# Tuning a minibinder against a bacterial UPF0102 protein

The target is the bacterial UPF0102 protein SAMN02746066_01229.

Target sequence: MGEYNKRKIGSEKEKVAASYLINQGYSIVEMNFFSRNGEIDIIARDANYLVFVEVKYRKDQKLGFAVEAVNYGKMQSIIRTARYYMYSHGYAEDTPCRFDVVAIQGSEVSLIQNAFGQ

Starting minibinder sequence: SPPERVRESLRELLREGRALVESRGRLTPELENFVVRVLYRLAFLESDPEAARLSRELIEAAERRDAERIGRVLREIQDYLRSQ

Structure prediction before any mutation:
């Protein structure tokens, strides 16, 4: 029951994030990419960048300064999964890519471009 | 080399945001996002006690919504990176 509710909430927050990104000029390539290495919430394009987006939901914390300790293993998993995605989908070796975060707190949505790096 | 790549990324971020690093004004959404981007990078360096200390100081300044103190801590982070 808890996992079902969490997954349903996660799906809704991802839809909110995708709509926000589209409004910001992004094109959505794929949502909920899964691999052995991990998962990526949203894959999008912003100009010439291929963008891998992590969606975070922060209940009851201020959006701009509500920085939970970023899980190093999770960030590494996202980076590895992104590399696999690019390789398996035939993206050129020199394709510019970026890792963004969409933070959702209540009704407020913010975008942190280039939130973390390789 | 992951820590060195993170330090270089952080150096680049601080160069791009020099106006924000030198900020004496109010806490704008732009400065808030900049602080978060710095904190994400510092998290990769948390095994270094000095980086961990700077991260805590930046978080405290941000929680107080003290733009001037944020600027001072960002400059301390620049100094830290120069010593690396």
């Amino acid at each position: 029951m808890g996992e079902y509710n969490k997954r349903k909430i996660g799906s809704e927050k991802e839809k909110v994030a995708a709509s926000y990104l589209i409004n910001q000029g992004y094109s959505i390539v794929e949502m909920n990419f899964f691999s052995r290495n991990g998962e990526i919430d949203i894959i999008a394009r912003d100009a010439n960048y291929l963008v891998f987006v992590e969606v975070k939901y922060r209940k009851d914390q201020k959006l701009g300064f509500a920085v939970e300790a970023v899980n190093y293993g999770k960030m590494q998993s996202i980076i590895r999964t992104a590399r696999y995605y690019m390789y398996s989908h035939g993206y050129a070796e020199d394709t510019p890519c970026r890792f963004d975060v969409v933070a959702i707190q209540g009704s407020e949505v913010s975008l942190i471009q280039n939130a973390f790096g390789q | 080399s992951p820590p060195e790549r993170v330090r270089e990324s952080l150096r680049e971020l601080l160069r791009e945001g020099r106006a924000l690093v030198e900020s004496r004004g109010r806490l704008t959404p732009e400065l808030e996002n900049f602080v978060v981007r710095v904190l994400y990078r510092l998290a990769f360096l948390e095994s270094d006690p000095e980086a961990a200390r700077l991260s805590r100081e930046l978080i405290e300044a941000a929680e107080r919504r003290d733009a001037e103190r944020i600027g001072r801590v960002l400059r301390e982070i620049q100094d830290y990176l120069r010593s690396q």

All structures and binding effects here are computational predictions, not experimental measurements.

## The binder's second helix and the loop after it

What does R41K do to the starting design, our first baseline? It is predicted to weaken binding. The binder's Arg41 hydrogen-bonds to the backbone of target Asn114 and Ala115, whereas the lysine candidate cannot be placed reliably. Positive charge alone is apparently not enough.

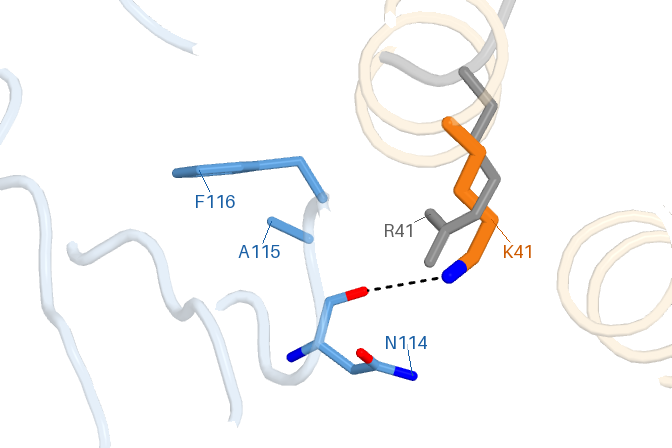
R41K beside target Asn114, Ala115 and Phe116, with the old side chain gray, the new one orange and target residues blue. Throughout, dashed lines are the polar contacts of just the one model drawn; a bond that most other predictions lack is treated as absent in the text.

What about a small polar residue, with R41S? This too is inferior by the score, and its binding position is uncertain. Serine can form hydrogen bonds, but is probably too short to reach the same backbone.

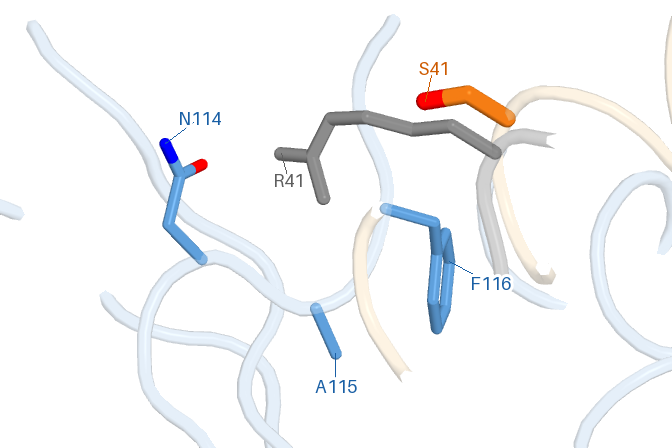
R41S beside target Asn114, Ala115 and Phe116.

How does V36N+Y40E fare? It is predicted to be deleterious. The binder's Val36 lies against target Val67 and Ile112, and its Tyr40 against target Val70, Met75 and Ala115. No dependable complex emerges after the changes. Polar groups likely suit this greasy surface poorly, though the blame cannot be divided.

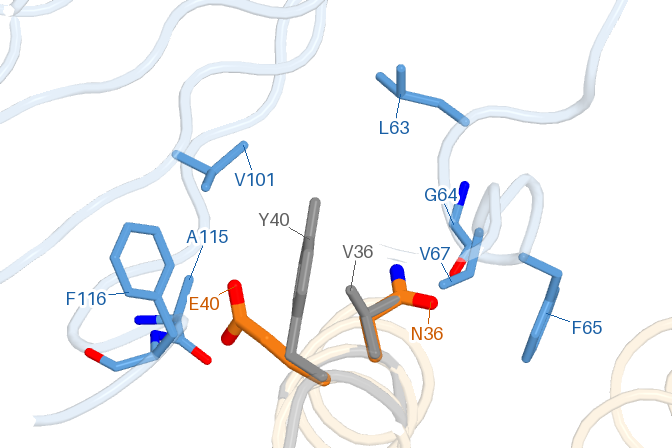
V36N+Y40E laid onto the earlier design's pose, with target residues including Phe65, Val67 and Ala115.

What happens when E46R reverses a charge in the loop? The candidate is predicted to bind more tightly and becomes the baseline. Glu46 has no lasting partner on the target, while Arg46 rests on target Tyr72, plausibly because arginine's flat, positive tip suits an aromatic ring. Elsewhere, binder Asn33, Val36 and Ile59 gain contacts with target Ile112, Phe65 and Val70, respectively.

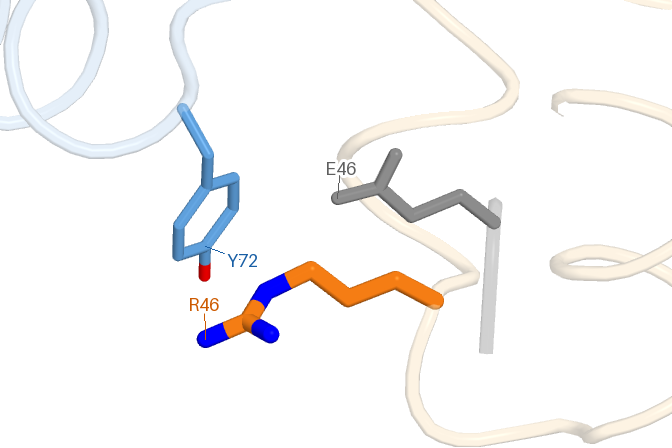
E46R beside target Tyr72.

Where does Y40F+R41S land? It is inferior by the score, with no trustworthy placement. In this baseline, binder Tyr40 sits among hydrophobic residues and hydrogen-bonds to the backbone of target Ala69. Phenylalanine lacks the hydroxyl for that, but the loss of Arg41's backbone bonds could explain the result alone.

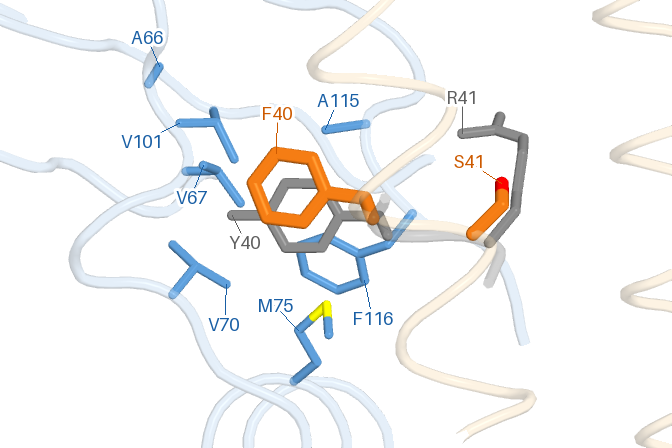
Y40F+R41S with target residues including Val70, Met75, Ala115 and Phe116.

What comes of trimming a neighboring arginine with R37A? Binding is predicted to weaken. The binder's Arg37 lies along target Ile112 and hydrogen-bonds to the backbone of target Gln113. Alanine presumably replaces neither interaction, and the binder's position becomes uncertain.

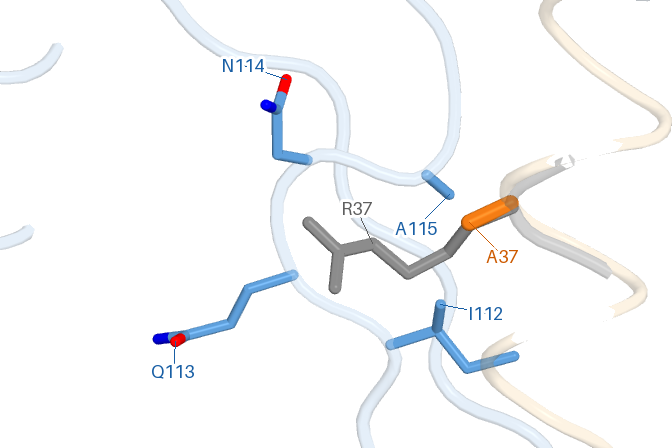
R37A laid onto the earlier design's pose, beside target Ile112 through Ala115.

How about the conservative set R5K+R37K+L39I? It is predicted to be roughly neutral, so the baseline stays. Lys5, in the binder's first helix, gives up a marginal contact with target Gln118. Lys37 keeps target Ile112 but loses the backbone bond. Ile39 only grazes target Val70, where leucine meets both it and Ala66, and binder Ile59 also leaves that valine. The contacts do not explain why these losses cost so little.

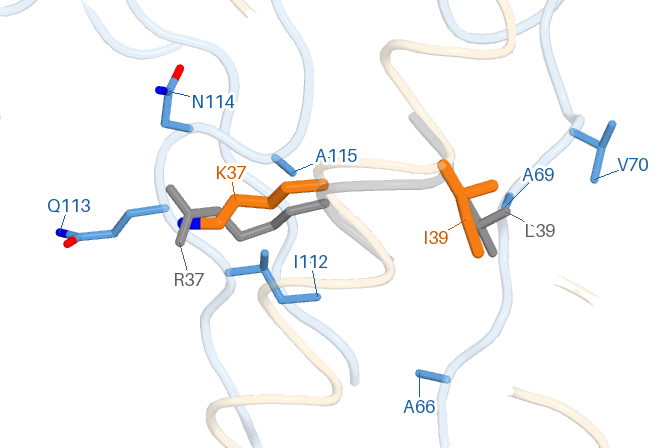
R37K and L39I with target residues including Ala66, Val70, Ile112 and Gln113.

## Along the target's C-terminal strand and tail

What does L31F+N33K+V36I do in the second helix? It is predicted to strengthen binding, and all three changes carry forward. Like the asparagine before it, Lys33 touches target Ile112, but it adds a hydrogen bond to the backbone of target Leu111. Ile36 retains target Ile112 while losing target Phe65 and Ala69, and position 31 has no stable contact either way. Lysine's longer reach is a plausible explanation, but no candidate isolates it.

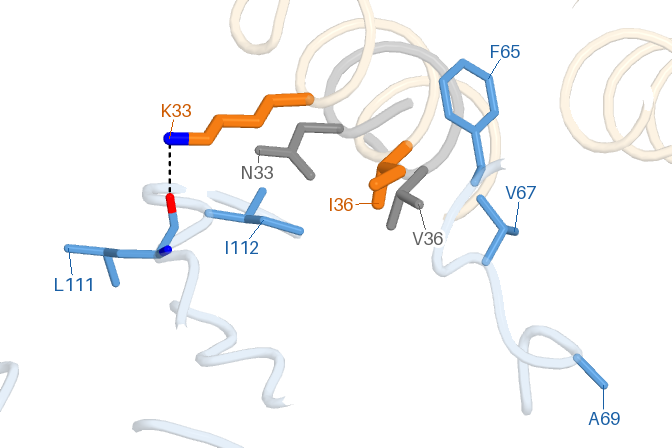
V36I and N33K with target residues including Phe65, Leu111 and Ile112.

What follows from R37E+L39V+R41H? The candidate is predicted to bind far more weakly, and it docks differently. Both arginines' backbone bonds disappear: Glu37 just brushes target Val109 and Ser110, and His41 sits against target Ile112. Val39 trades target Val70 for faint contacts with target Leu63 and Ala66. The lost bonds may be what holds the helix in register.

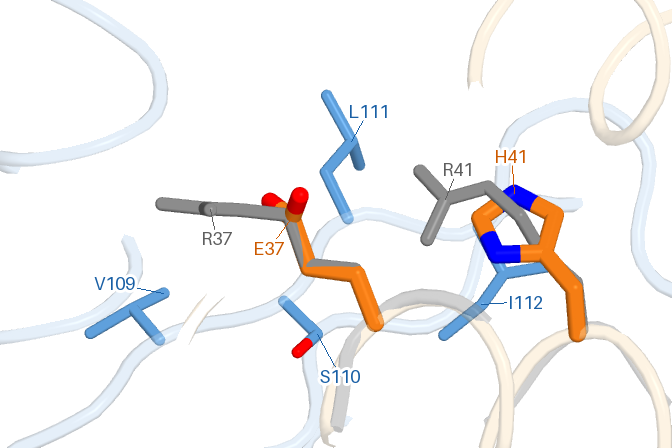
R37E and R41H, with the old binder laid onto the new pose, beside target Val109 through Ile112.

And if R37L+R65F makes two positions hydrophobic? The predicted effect is about neutral, and neither change is kept. Leu37 preserves the contact with target Ile112 without the backbone bond. At binder loop position 65, arginine skims target Gly64 and Phe65, while phenylalanine settles against target Leu63 and Gly64. Binder Ser1 and Ser9 also pick up target Gln118. Either nonpolar contact suffices at position 37, or these gains offset a loss.

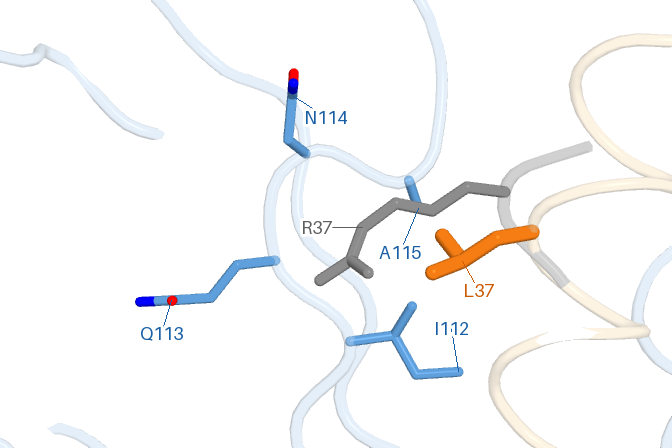
R37L beside target Ile112 through Ala115.

What does the charge reversal R41D bring? It is predicted to be strongly deleterious. Asp41 finds no steady partner, so the bonds to target Asn114 and Ala115 go, as does binder Arg37's bond to target Gln113. A short carboxylate cannot donate hydrogen bonds to backbone carbonyls, which is probably this position's job.

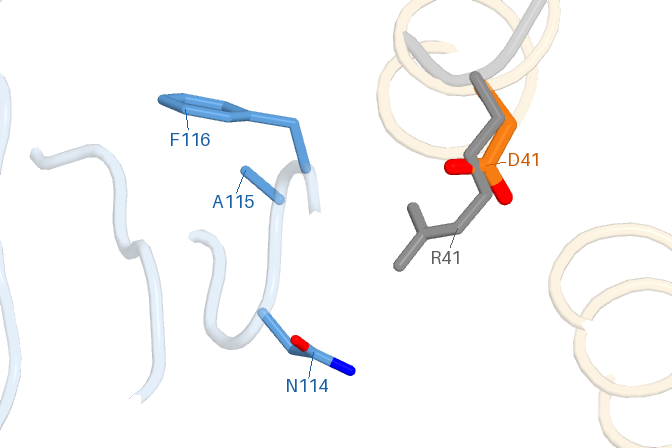
R41D beside target Asn114, Ala115 and Phe116.

How does an amide do, in R37N? It is far inferior by the score and yields no reliable bound arrangement. Asparagine may be too short and polar to cover target Ile112 as arginine, lysine and leucine do.

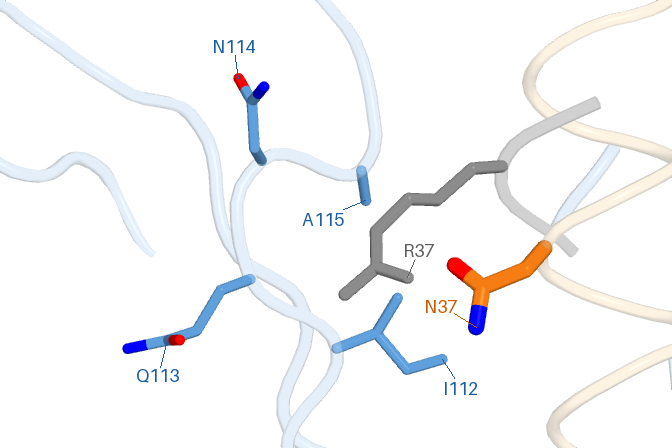
R37N beside target Ile112 through Ala115.

## Between the target's Phe65 loop and its tail

Does removing a charge with E32Q matter? It is predicted to be beneficial and joins the baseline. Both glutamate and glutamine rest against target Phe65, so the contacts alone do not explain the gain. A neutral amide may be easier to bury beside that ring.

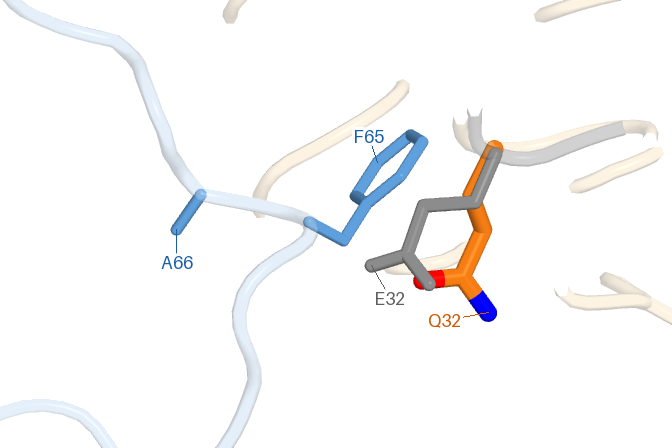
E32Q beside target Phe65 and Ala66.

How does R41K behave in this newer background? It is predicted to weaken binding greatly. Lys41 merely grazes target Gly117 and makes neither of arginine's backbone bonds, and a new contact between binder Phe44 and target Gln76 does not compensate. Arginine's branched tip likely bridges backbone groups that lysine's single amine cannot.

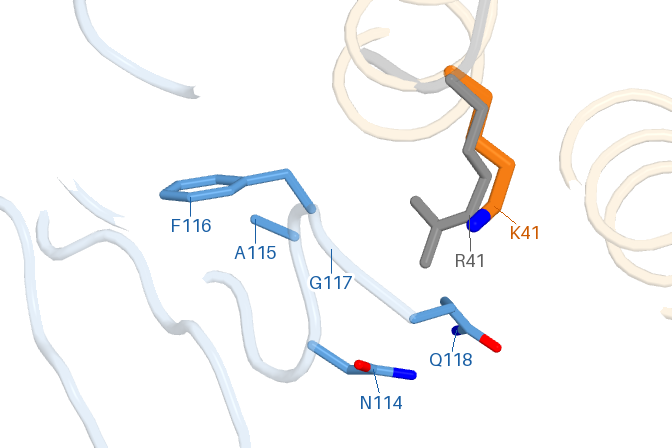
R41K beside target Asn114 through Gln118.

What about L39I+R64A? It is superior by the score and becomes the baseline. Leu39 by now scarcely reaches target Val70, whereas Ile39 nestles against both target Val67 and Val70. Position 64, in the binder's third helix, has no regular contact before or after. Binder Arg37 adds a contact with target Ala115, and Arg41 another hydrogen bond to target Asn114. Better hydrophobic fit is plausible, but L39I is never tested alone and also appears in an earlier neutral set.

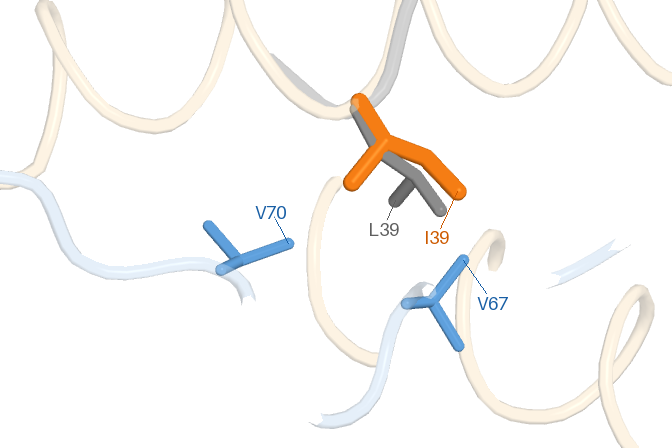
L39I beside target Val67 and Val70.

What does a branched hydrophobic residue do in R41I? The candidate is predicted to bind much more weakly. Ile41 holds no stable contact, and its side chain cannot make arginine's hydrogen bonds. Binder Arg37 shifts its backbone bond from target Gln113 to Asn114, and binder Lys33 slips off target Ile112, suggesting a disturbance along the helix.

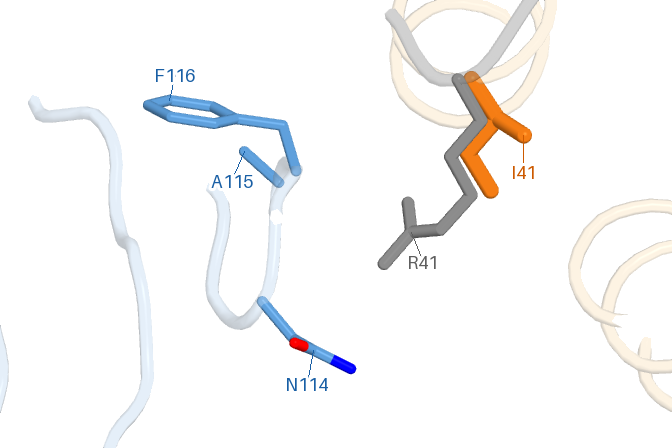
R41I beside target Asn114, Ala115 and Phe116.

## Around the target's Tyr72 and Met75

How does Y40F+R46G turn out? It is far inferior by the score. Phe40 keeps tyrosine's contacts with target Val70, Met75, Ala115 and Phe116 and adds target Ala69. Gly46, however, loses target Tyr72, and binder Arg37 no longer lies against target Ile112 or Ala115. Either change could contribute.

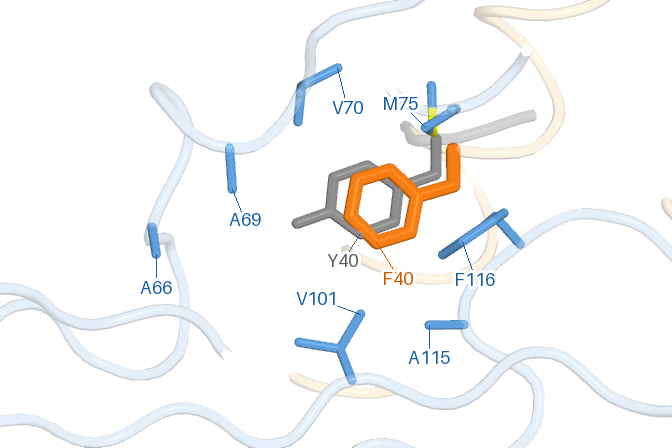
Y40F with target residues including Ala69, Val70, Met75 and Phe116.

What does R46G do alone? It is predicted to weaken binding, though less than the pair. The contact with target Tyr72 vanishes, along with one between binder Glu63 and target Val67, and glycine may also loosen the loop. The comparison suggests that Tyr40's hydroxyl helps too, at least with glycine at position 46.

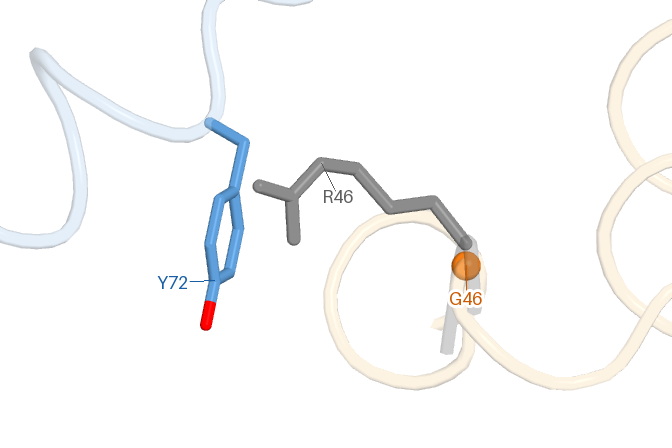
R46G beside target Tyr72.

What results from I36W+R46T+E63W? It is predicted to be strongly deleterious. Trp36 keeps target Ile112 and exchanges target Phe65 for Ala66, Ala69, Val70 and Val101. Thr46 replaces arginine's packing with hydrogen bonds from its own backbone to target Tyr72 and Gln76, while Trp63 touches target Val67 as glutamate does. The binder shifts, gaining some contacts but losing Lys33's bond to target Leu111, Arg37's hold on target Ile112 and Tyr40's on target Val70. Added bulk may be pushing the helix out of place.

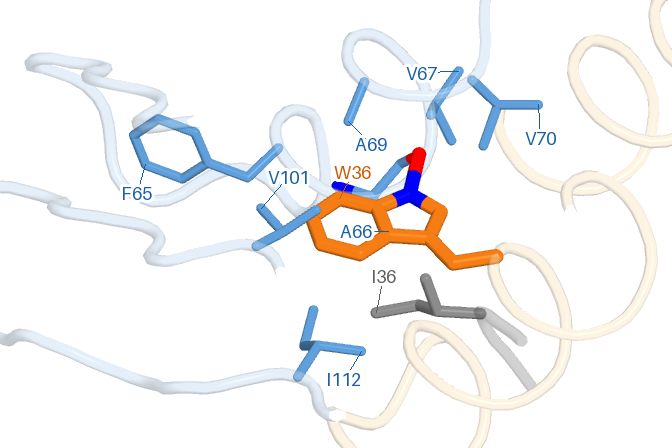
I36W with target residues including Phe65, Val70, Val101 and Ile112.

## The whole interface

The best design is the baseline reached with L39I+R64A. It carries L31F+E32Q+N33K+V36I+L39I+E46R+R64A, is far superior to the start by the score, and has a confidently predicted interface.

Final sequence: SPPERVRESLRELLREGRALVESRGRLTPEFQKFVIRVIYRLAFLRSDPEAARLSRELIEAAEARDAERIGRVLREIQDYLRSQ

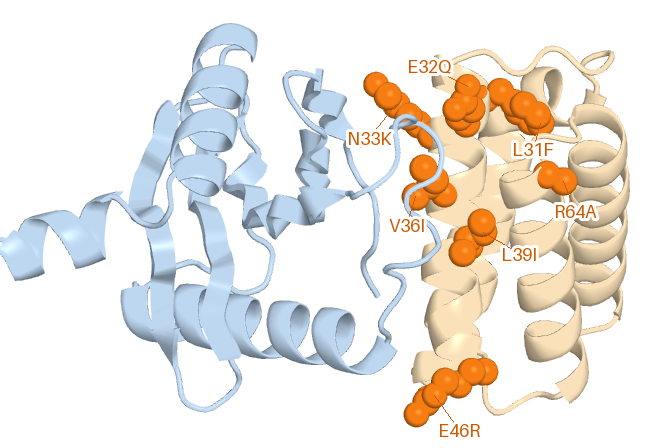
The final complex, with the target pale blue, the binder pale orange and side chains that differ from the start as orange spheres.

The predictions favor a helix that hydrogen-bonds to the target's backbone between Leu111 and Ala115 while covering the hydrophobic surface alongside. The clearest preference is arginine at binder position 41, where every replacement tried is inferior by the score. Position 37 appears to need enough hydrocarbon to cover target Ile112: arginine also supplies a backbone bond, while lysine and leucine are tolerated in combinations. Binder Lys33 extends the row of bonds, though its individual value is unknown.

On the hydrophobic side, the favored binder places Tyr40 against target Val70, Met75 and Phe116, with medium-sized nonpolar residues at positions 36 and 39. Its Phe44, never varied, covers target Tyr72, Met75 and Ile79. Single changes support neutral Gln32 beside target Phe65 and Arg46 against target Tyr72.

The predictions argue against replacing binder Arg41, shortening position 37 to alanine or asparagine, and putting glycine at 46. Less certainly, since these changes come in combinations, they disfavor giving up Tyr40 or making position 36 polar or very bulky.